Designing a minibinder against tRNA (cytidine(56)-2'-O)-methyltransferase: a residue-by-residue account

The target is tRNA (cytidine(56)-2'-O)-methyltransferase, an enzyme that methylates a ribose in tRNA; the chain used here may be one domain of it.

Target sequence: MKEVKVLRLGHRPSRDKRLTTHVGLVARALGADGIILDEKDPKIEKSIIDVAGRFGGDFSFGVEEKWRKLIKNWSGKTIHLSMYGQKIQELESELRKITDRLLIILGSEKVPGEVYEIADYNVAVTNQPHSEVAALAILLDRLYEGKKLEEEFDGELKIIPSEEDKIVKEKD

The binder is a minibinder of 65 residues.

Starting design: DDDDDDDIDPDDSPIRKLYLRIKFRLRKAKKKAKKKVSSEEAKRQIAKIYRALTDILDAAYRAAQ

The starting design opens with a loop made almost entirely of aspartates, D1 to D7, and continues into two helices joined by a short turn. Helix 1 is crowded with lysine and arginine; helix 2 is more mixed, with Y50, R51, D58 and R62 along it. The model does not settle on one way of placing this chain against the target, so no starting contact can be described with any trust. Every structure and every outcome below is a computed estimate, and only experiments could show whether any of these proteins binds.

Each variant is compared with the parent sequence, meaning the best design so far. A variant that improves on it becomes the new parent sequence; otherwise its mutations are dropped.

1. The first variant carries R27E and K30H, both in helix 1. The modelled interface deteriorates, and the starting design remains the parent sequence. R27E replaces a positive side chain with a negative one, and K30H trades a lysine for a histidine, which is mostly uncharged at neutral pH. Losing positive charge on this helix may be unfavorable, but neither the parent nor the variant has a settled placement, so no contacts back that up.

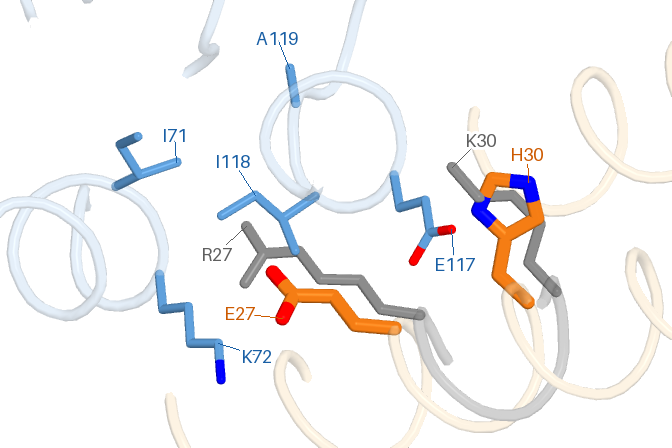
Close-up of R27E and K30H with the target's I71, K72, E117, I118 and A119; the old side chains are gray, the new ones orange and the target's residues blue. These views use one predicted model apiece and draw its polar contacts as dashes; the text follows the consensus of the predictions, so the two can differ.

2. The next variant combines K31R in helix 1 with D58Y in helix 2. The modelled interface improves, and this double mutant becomes the parent sequence. Contacts can now be read. R31 lies against the target's E117 and forms a salt bridge with it. Y58 rests on S75 and D100, hydrogen-bonds to D100, and reaches the backbone of S75 with its side chain. A likely reason at position 58 is charge: an aspartate there would share the negative charge of D100, whereas tyrosine is neutral and can still hydrogen-bond. The two mutations arrive together, so their shares cannot be separated.

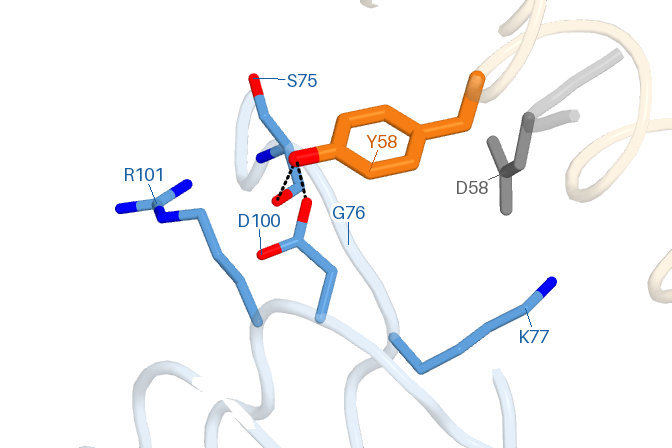
Close-up of D58Y with the target's S75, G76, K77, D100 and R101.

3. Here D4Q, in the leading loop, is joined with R16Y, near the start of helix 1. The modelled interface deteriorates sharply, and the parent sequence stands. In the parent, D4 forms a salt bridge with the target's K72, while the R16 side chain hydrogen-bonds to S75 and to the backbone of N73. The variant has no settled placement, so what Q4 and Y16 do instead is unknown. Glutamine has no charge to offer K72, which may be part of the loss, though the pairing leaves the blame undivided.

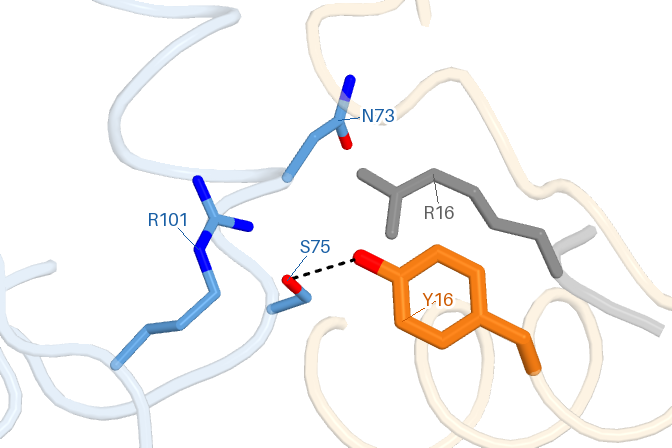
Close-up of R16Y with the target's N73, S75 and R101.

4. Two neighbors in helix 2 change in this variant, Y50R + R51W. The modelled interface becomes much worse, so neither mutation is kept. Y50 makes only a glancing contact with the target's D120 in the parent. R51 is far busier: its backbone hydrogen-bonds to K77, its side chain forms a salt bridge with E94, and it lies against Y121. The variant's placement is too uncertain to show new contacts. Tryptophan is much bulkier and mostly nonpolar, which may suit this polar, charged spot poorly, but Y50R changes at the same time.

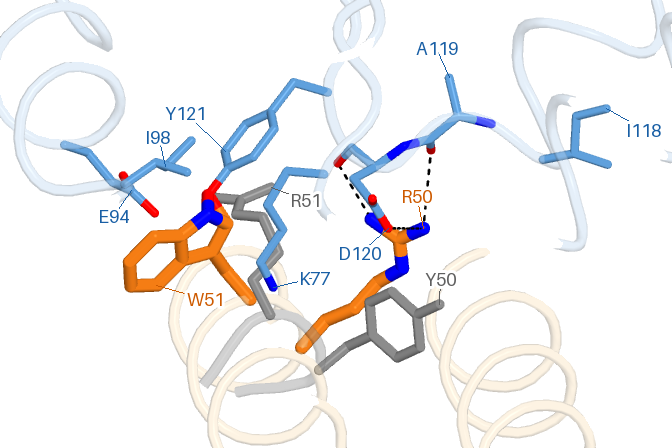
Close-up of Y50R and R51W with the target's K77, E94, I98, I118, A119, D120 and Y121.

5. This variant pairs R27F in helix 1 with R51Q in helix 2. Again the modelled interface deteriorates by a wide margin, and the parent sequence is unchanged. R27 lies against the target's I118, while R51 has the contacts just described with K77, E94 and Y121. Glutamine is polar but uncharged, so the salt bridge with E94 cannot form. Whether that is the costly step is unclear: the variant gives no dependable contacts, and R27F may contribute.

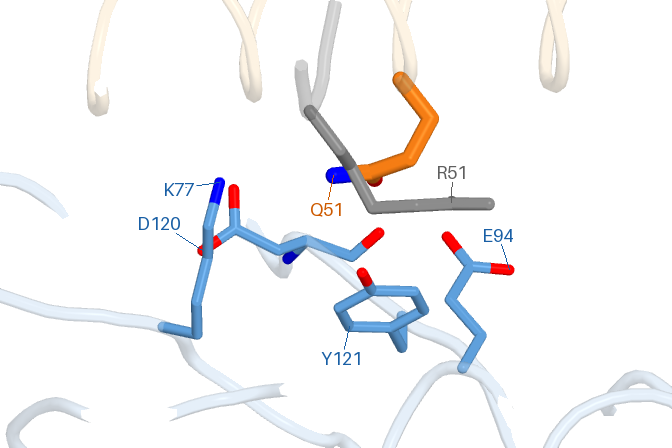
Close-up of R51Q with the target's K77, E94, D120 and Y121.

6. D2K in the leading loop comes together with F24Y in helix 1. The modelled interface improves, and both mutations pass into the parent sequence. Position 2 has no steady contact with the target before or after. F24 lies against the target's K72; Y24 keeps that contact and adds a hydrogen bond to N73. The likely benefit is that tyrosine retains the aromatic ring and brings a hydroxyl group. Elsewhere, D7 now lies against K69, while Y58 loses its hydrogen bond to the backbone of S75. D2K could still contribute in a way the contacts do not show.

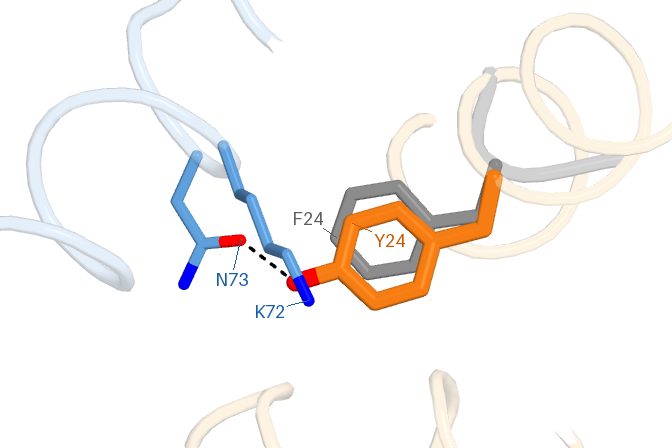
Close-up of F24Y with the target's K72 and N73.

7. The next variant has Y24F, which restores the earlier phenylalanine, and K30R, also in helix 1. The modelled interface is badly weakened, and the parent sequence holds. Y24 lies against the target's K72 and hydrogen-bonds to N73; the K30 side chain hydrogen-bonds to the backbone of E117. Phenylalanine has no hydroxyl, so the bond to N73 must go. That alone may not explain so large a drop, since F24 belonged to an earlier parent with readable contacts. Arginine keeps the positive charge at position 30, and with the placement lost, its effect stays unexplained.

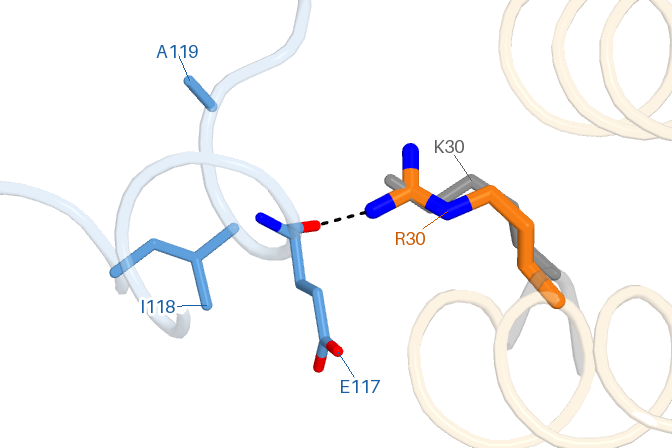
Close-up of K30R with the target's E117, I118 and A119.

8. R16T in helix 1 and R62W in helix 2 make up this variant. The modelled interface deteriorates, though less severely than in the previous variant, and the parent sequence is retained. The placement survives, so the losses can be followed. R16 hydrogen-bonds to S75 and to the backbone of N73; T16, shorter and uncharged, has no steady contact. R62 forms a salt bridge with D100 despite sitting near the target's own K2, a like charge; W62 only grazes that lysine. The K23 side chain gains a hydrogen bond to the backbone of G76, and Y50 gains one to D120, but R51 loses its backbone bond to K77 and its contacts with D120. Two arginines giving up polar contacts probably outweigh the gains.

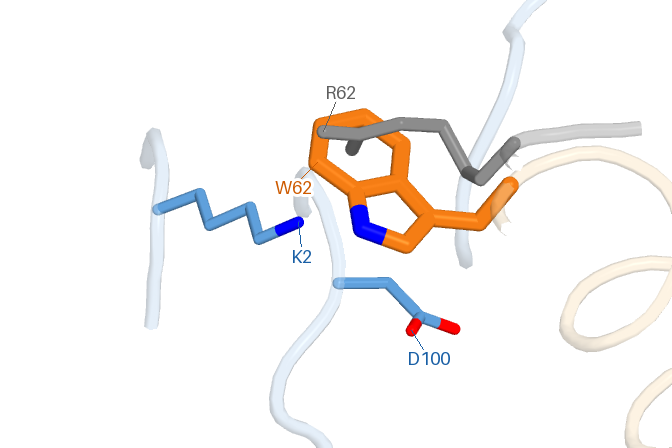
Close-up of R62W with the target's K2 and D100.

9. D7Y in the leading loop is tried with R51W in helix 2. The modelled interface deteriorates greatly, leaving the parent sequence as it was. D7 lies against the target's K69, forms a salt bridge with K72, and hydrogen-bonds to N73 through its backbone. R51 holds K77 through its backbone, E94 through a salt bridge, and the backbone of D120 through its side chain, while resting on D120 and Y121. The variant has no reliable placement. Tyrosine lacks the negative charge that pairs with K72, a plausible part of the damage, but R51W alters a second well-connected site.

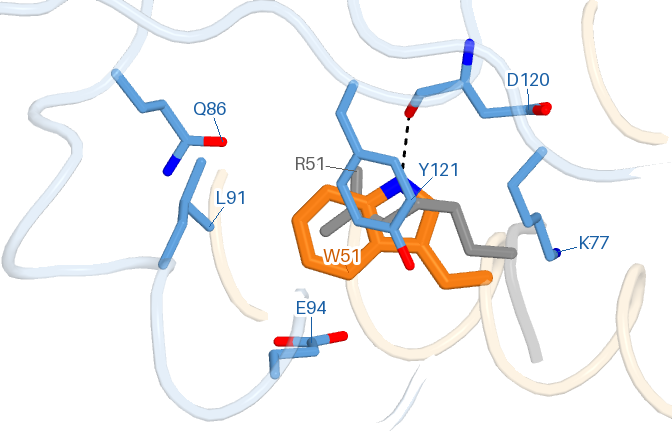
Close-up of R51W with the target's K77, Q86, L91, E94, D120 and Y121.

10. Here the neighboring loop mutations D6A and D7Y are combined. The modelled interface is far worse, and the parent sequence remains. This time the new contacts are visible. Position 6 has no steady contact in either form. Y7 still lies against the target's K69, now touches K72 as well, and keeps the backbone hydrogen bond to N73. What disappears is the salt bridge with K72. Contact area is therefore not the obvious shortfall; the missing negative charge beside two lysines is the likelier one, although D6A also removes an acid.

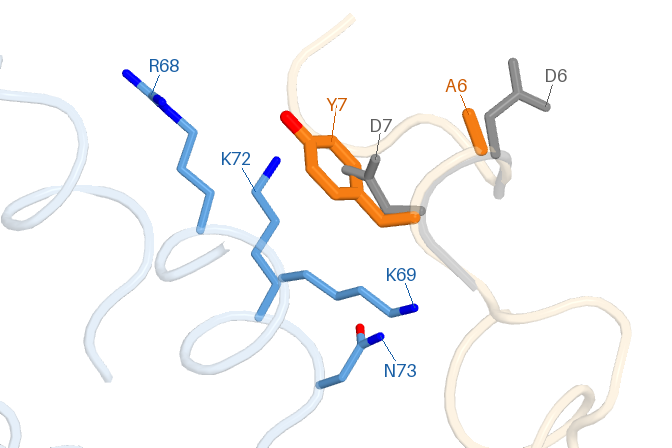
Close-up of D6A and D7Y with the target's R68, K69, K72 and N73.

11. D4T in the loop and R51E in helix 2 are the next pair. The modelled interface suffers a large loss, and the parent sequence is kept. D4 now makes only slight contact with the target's K72, so less seems to be at stake there. R51E reverses the charge at a position facing E94 and D120, both acidic. Repulsion between like charges is a reasonable inference, but the variant shows no trustworthy contacts and D4T is not ruled out.

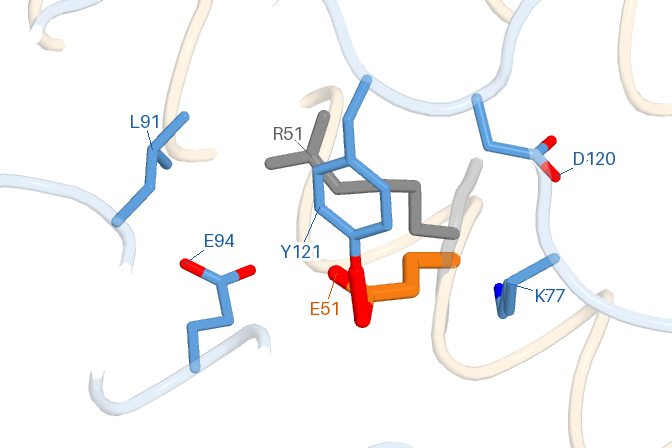
Close-up of R51E with the target's K77, L91, E94, D120 and Y121.

12. This variant joins R31P in helix 1 to Y58F in helix 2. The modelled interface deteriorates severely, and neither mutation is carried forward. R31 lies against the target's E117 and forms a salt bridge with it; Y58 rests on S75, G76 and D100 and hydrogen-bonds to D100. Proline disrupts helices and carries no charge, so R31P threatens both the fold and the contact. Y58F removes the hydroxyl needed for the bond to D100. Either could matter, and the lost placement does not say which.

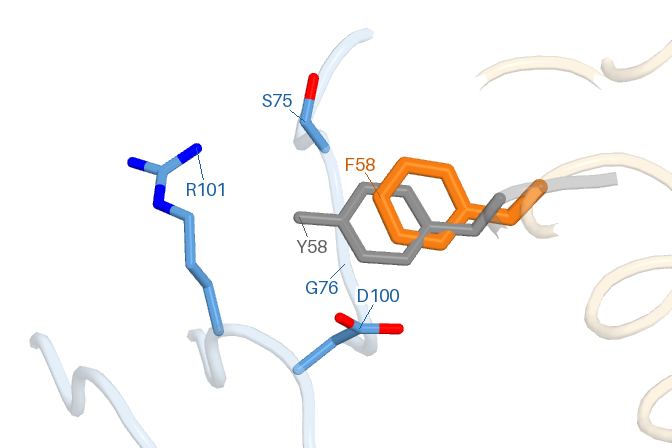
Close-up of Y58F with the target's S75, G76, D100 and R101.

13. D7Y now stands alone. The modelled interface deteriorates sharply, and the parent sequence stays in place. With no companion mutation, the harm belongs to this one change. D7 lies against the target's K69, pairs its charge with K72, and hydrogen-bonds to N73 through its backbone; the variant loses any settled placement. The simplest inference is that this lysine-lined spot favors an acid, and that an aromatic ring does not make up for the missing charge.

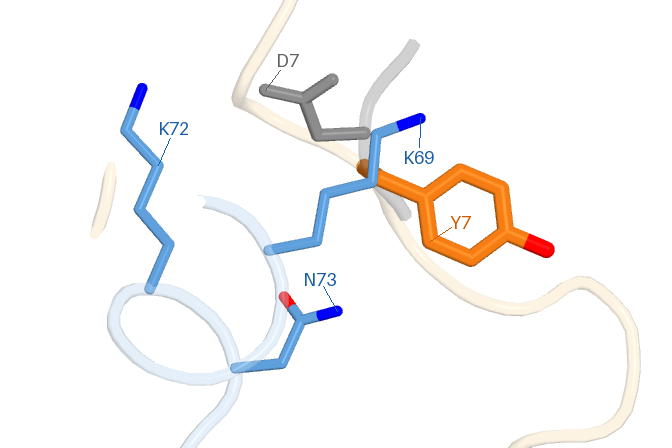
Close-up of D7Y with the target's K69, K72 and N73.

14. Both mutations in this variant, R51Y and Y58P, fall in helix 2. The modelled interface becomes far worse, and the parent sequence does not change. R51 contacts K77, E94, D120 and Y121 on the target, and Y58 contacts S75, G76 and D100. Proline in the middle of a helix is likely to distort it, and it cannot replace tyrosine's hydrogen bond to D100. That may be enough to unsettle the placement, so little can be learned about a tyrosine at position 51.

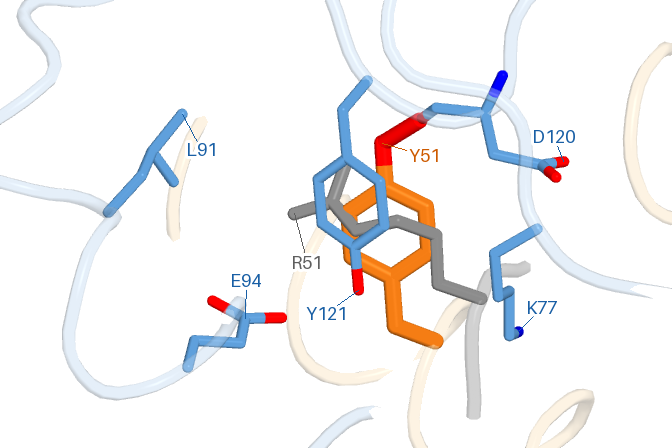
Close-up of R51Y with the target's K77, L91, E94, D120 and Y121.

15. Adjacent helix 1 residues change here, K23L + Y24Q. The modelled interface deteriorates heavily, and the parent sequence is kept. The K23 side chain hydrogen-bonds to the backbone of the target's W74; Y24 lies against K72 and hydrogen-bonds to N73. A leucine side chain cannot hydrogen-bond, and glutamine, though polar, has no aromatic ring. Each mutation thus gives up something the parent uses, but the variant's placement is too uncertain to weigh one against the other.

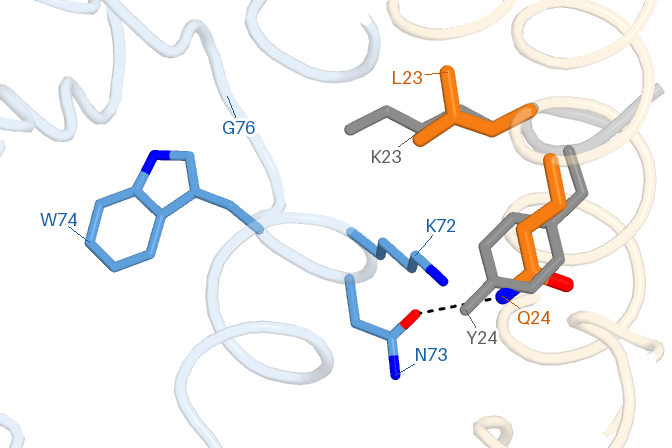
Close-up of K23L and Y24Q with the target's K72, N73, W74 and G76.

16. R51N is tested alone. The modelled interface improves greatly, and N51 enters the parent sequence. The salt bridge with the target's E94 is gone, yet the backbone bond to K77 remains, the side chain now hydrogen-bonds to K77 as well as to the backbone of D120, and contact with Y121 persists. A small, neutral, polar side chain probably sits more easily beside K77 than a positively charged arginine. Around it, Y50 hydrogen-bonds to D120 and lies against it, and the K23 side chain reaches the backbone of G76. In exchange, K30 loses its bond to the backbone of E117, R31 loses its salt bridge with E117, and R62 moves clear of the target's K2.

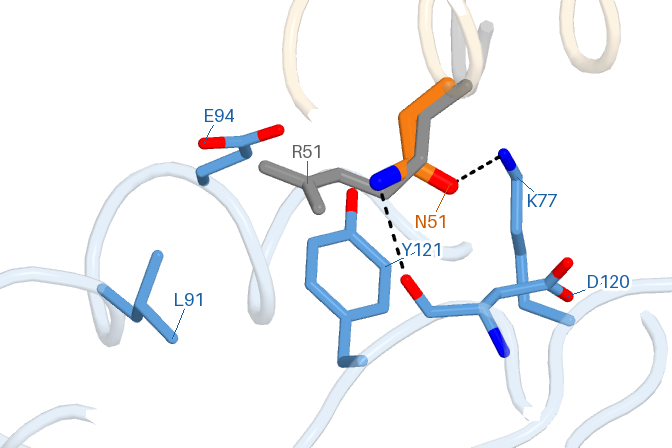
Close-up of R51N with the target's K77, L91, E94, D120 and Y121.

17. D7Y returns, this time with R62E in helix 2. The modelled interface deteriorates markedly, and the parent sequence survives. D7 now lies against both K69 and K72 of the target, with the salt bridge to K72 and the backbone bond to N73 intact. R62 forms a salt bridge with D100, and glutamate would set a negative charge against that aspartate. D7Y is already harmful by itself in the previous parent, so R62E cannot be judged separately.

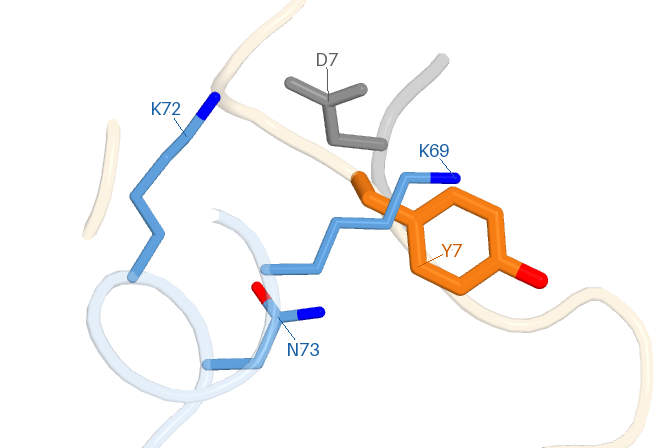
Close-up of D7Y with the target's K69, K72 and N73, the variant laid onto the earlier design's pose.

18. The last variant makes two conservative changes, D7E in the loop and N51Q in helix 2. Even so, the modelled interface deteriorates drastically, and the parent sequence is not replaced. Glutamate keeps the negative charge of D7, and glutamine keeps the amide of N51; each is simply longer by one carbon. The inference is that length matters at one or both sites. Because the placement is lost and the mutations come together, which site is stricter remains open.

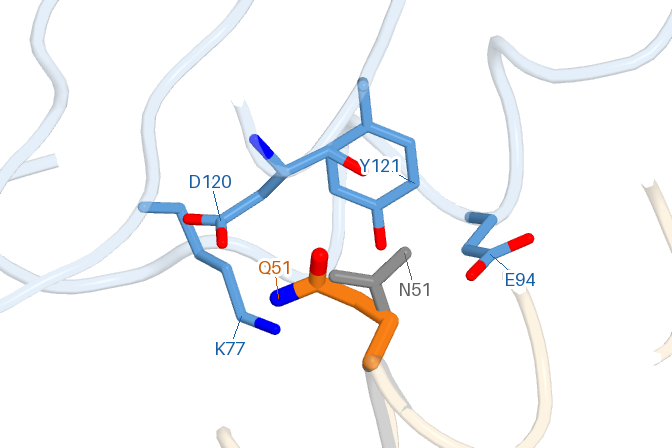
Close-up of N51Q with the target's K77, E94, D120 and Y121, the variant laid onto the earlier design's pose.

The best design overall is therefore the R51N variant, which differs from the start by D2K, F24Y, K31R, R51N and D58Y. Its modelled interface is greatly improved over the starting design, and its placement is now confident.

Final design: DKDDDDDIDPDDSPIRKLYLRIKYRLRKAKRKAKKKVSSEEAKRQIAKIYNALTDILYAAYRAAQ

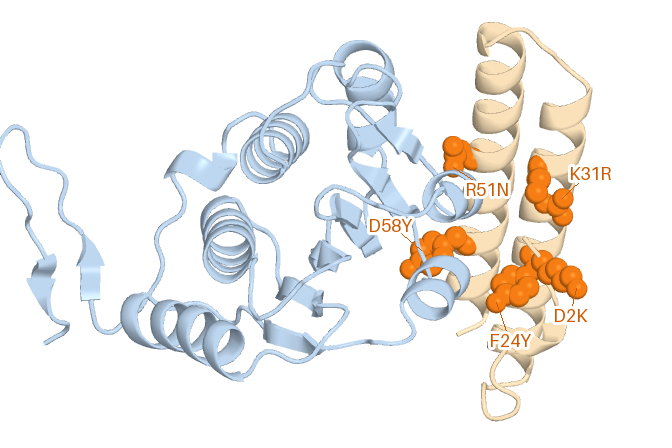
The whole final complex, with the target in pale blue, the binder in pale orange, and the side chains that differ from the start as orange spheres.

What this target wants from a binder, according to the predictions, is a set of well-matched polar contacts. In the loop, they favor a negative side chain at position 7, facing the target's K69 and K72. Aspartate serves; tyrosine is harmful even alone, and glutamate fails in company with N51Q.

Along helix 1, the predictions favor side chains that reach the N73 to G76 stretch: R16 for N73 and S75, K23 for the backbone of W74 and G76, and Y24 for K72 and N73. Replacements at these positions all fare worse, but always alongside another mutation. R27 lies against K72 and I118. R31 still touches E117, although its salt bridge there is absent from the best design, so that pairing seems dispensable.

In helix 2, position 51 is the clearest lesson. A small, neutral, polar asparagine beside K77, D120 and Y121 is strongly favored over arginine. Tryptophan, tyrosine, glutamate and glutamine all fail there, though never tested alone. Nearby, Y50 meets D120, and T54 and D55 both engage K77. Farther along, the target's D100 favors a hydrogen-bonding tyrosine at 58 and a positive arginine at 62.

The predictions advise against removing the acid at position 7. With less certainty, they also caution against placing negative charge near E94, D100 or D120, putting proline inside either helix, and giving up hydrogen-bonding side chains for purely nonpolar ones.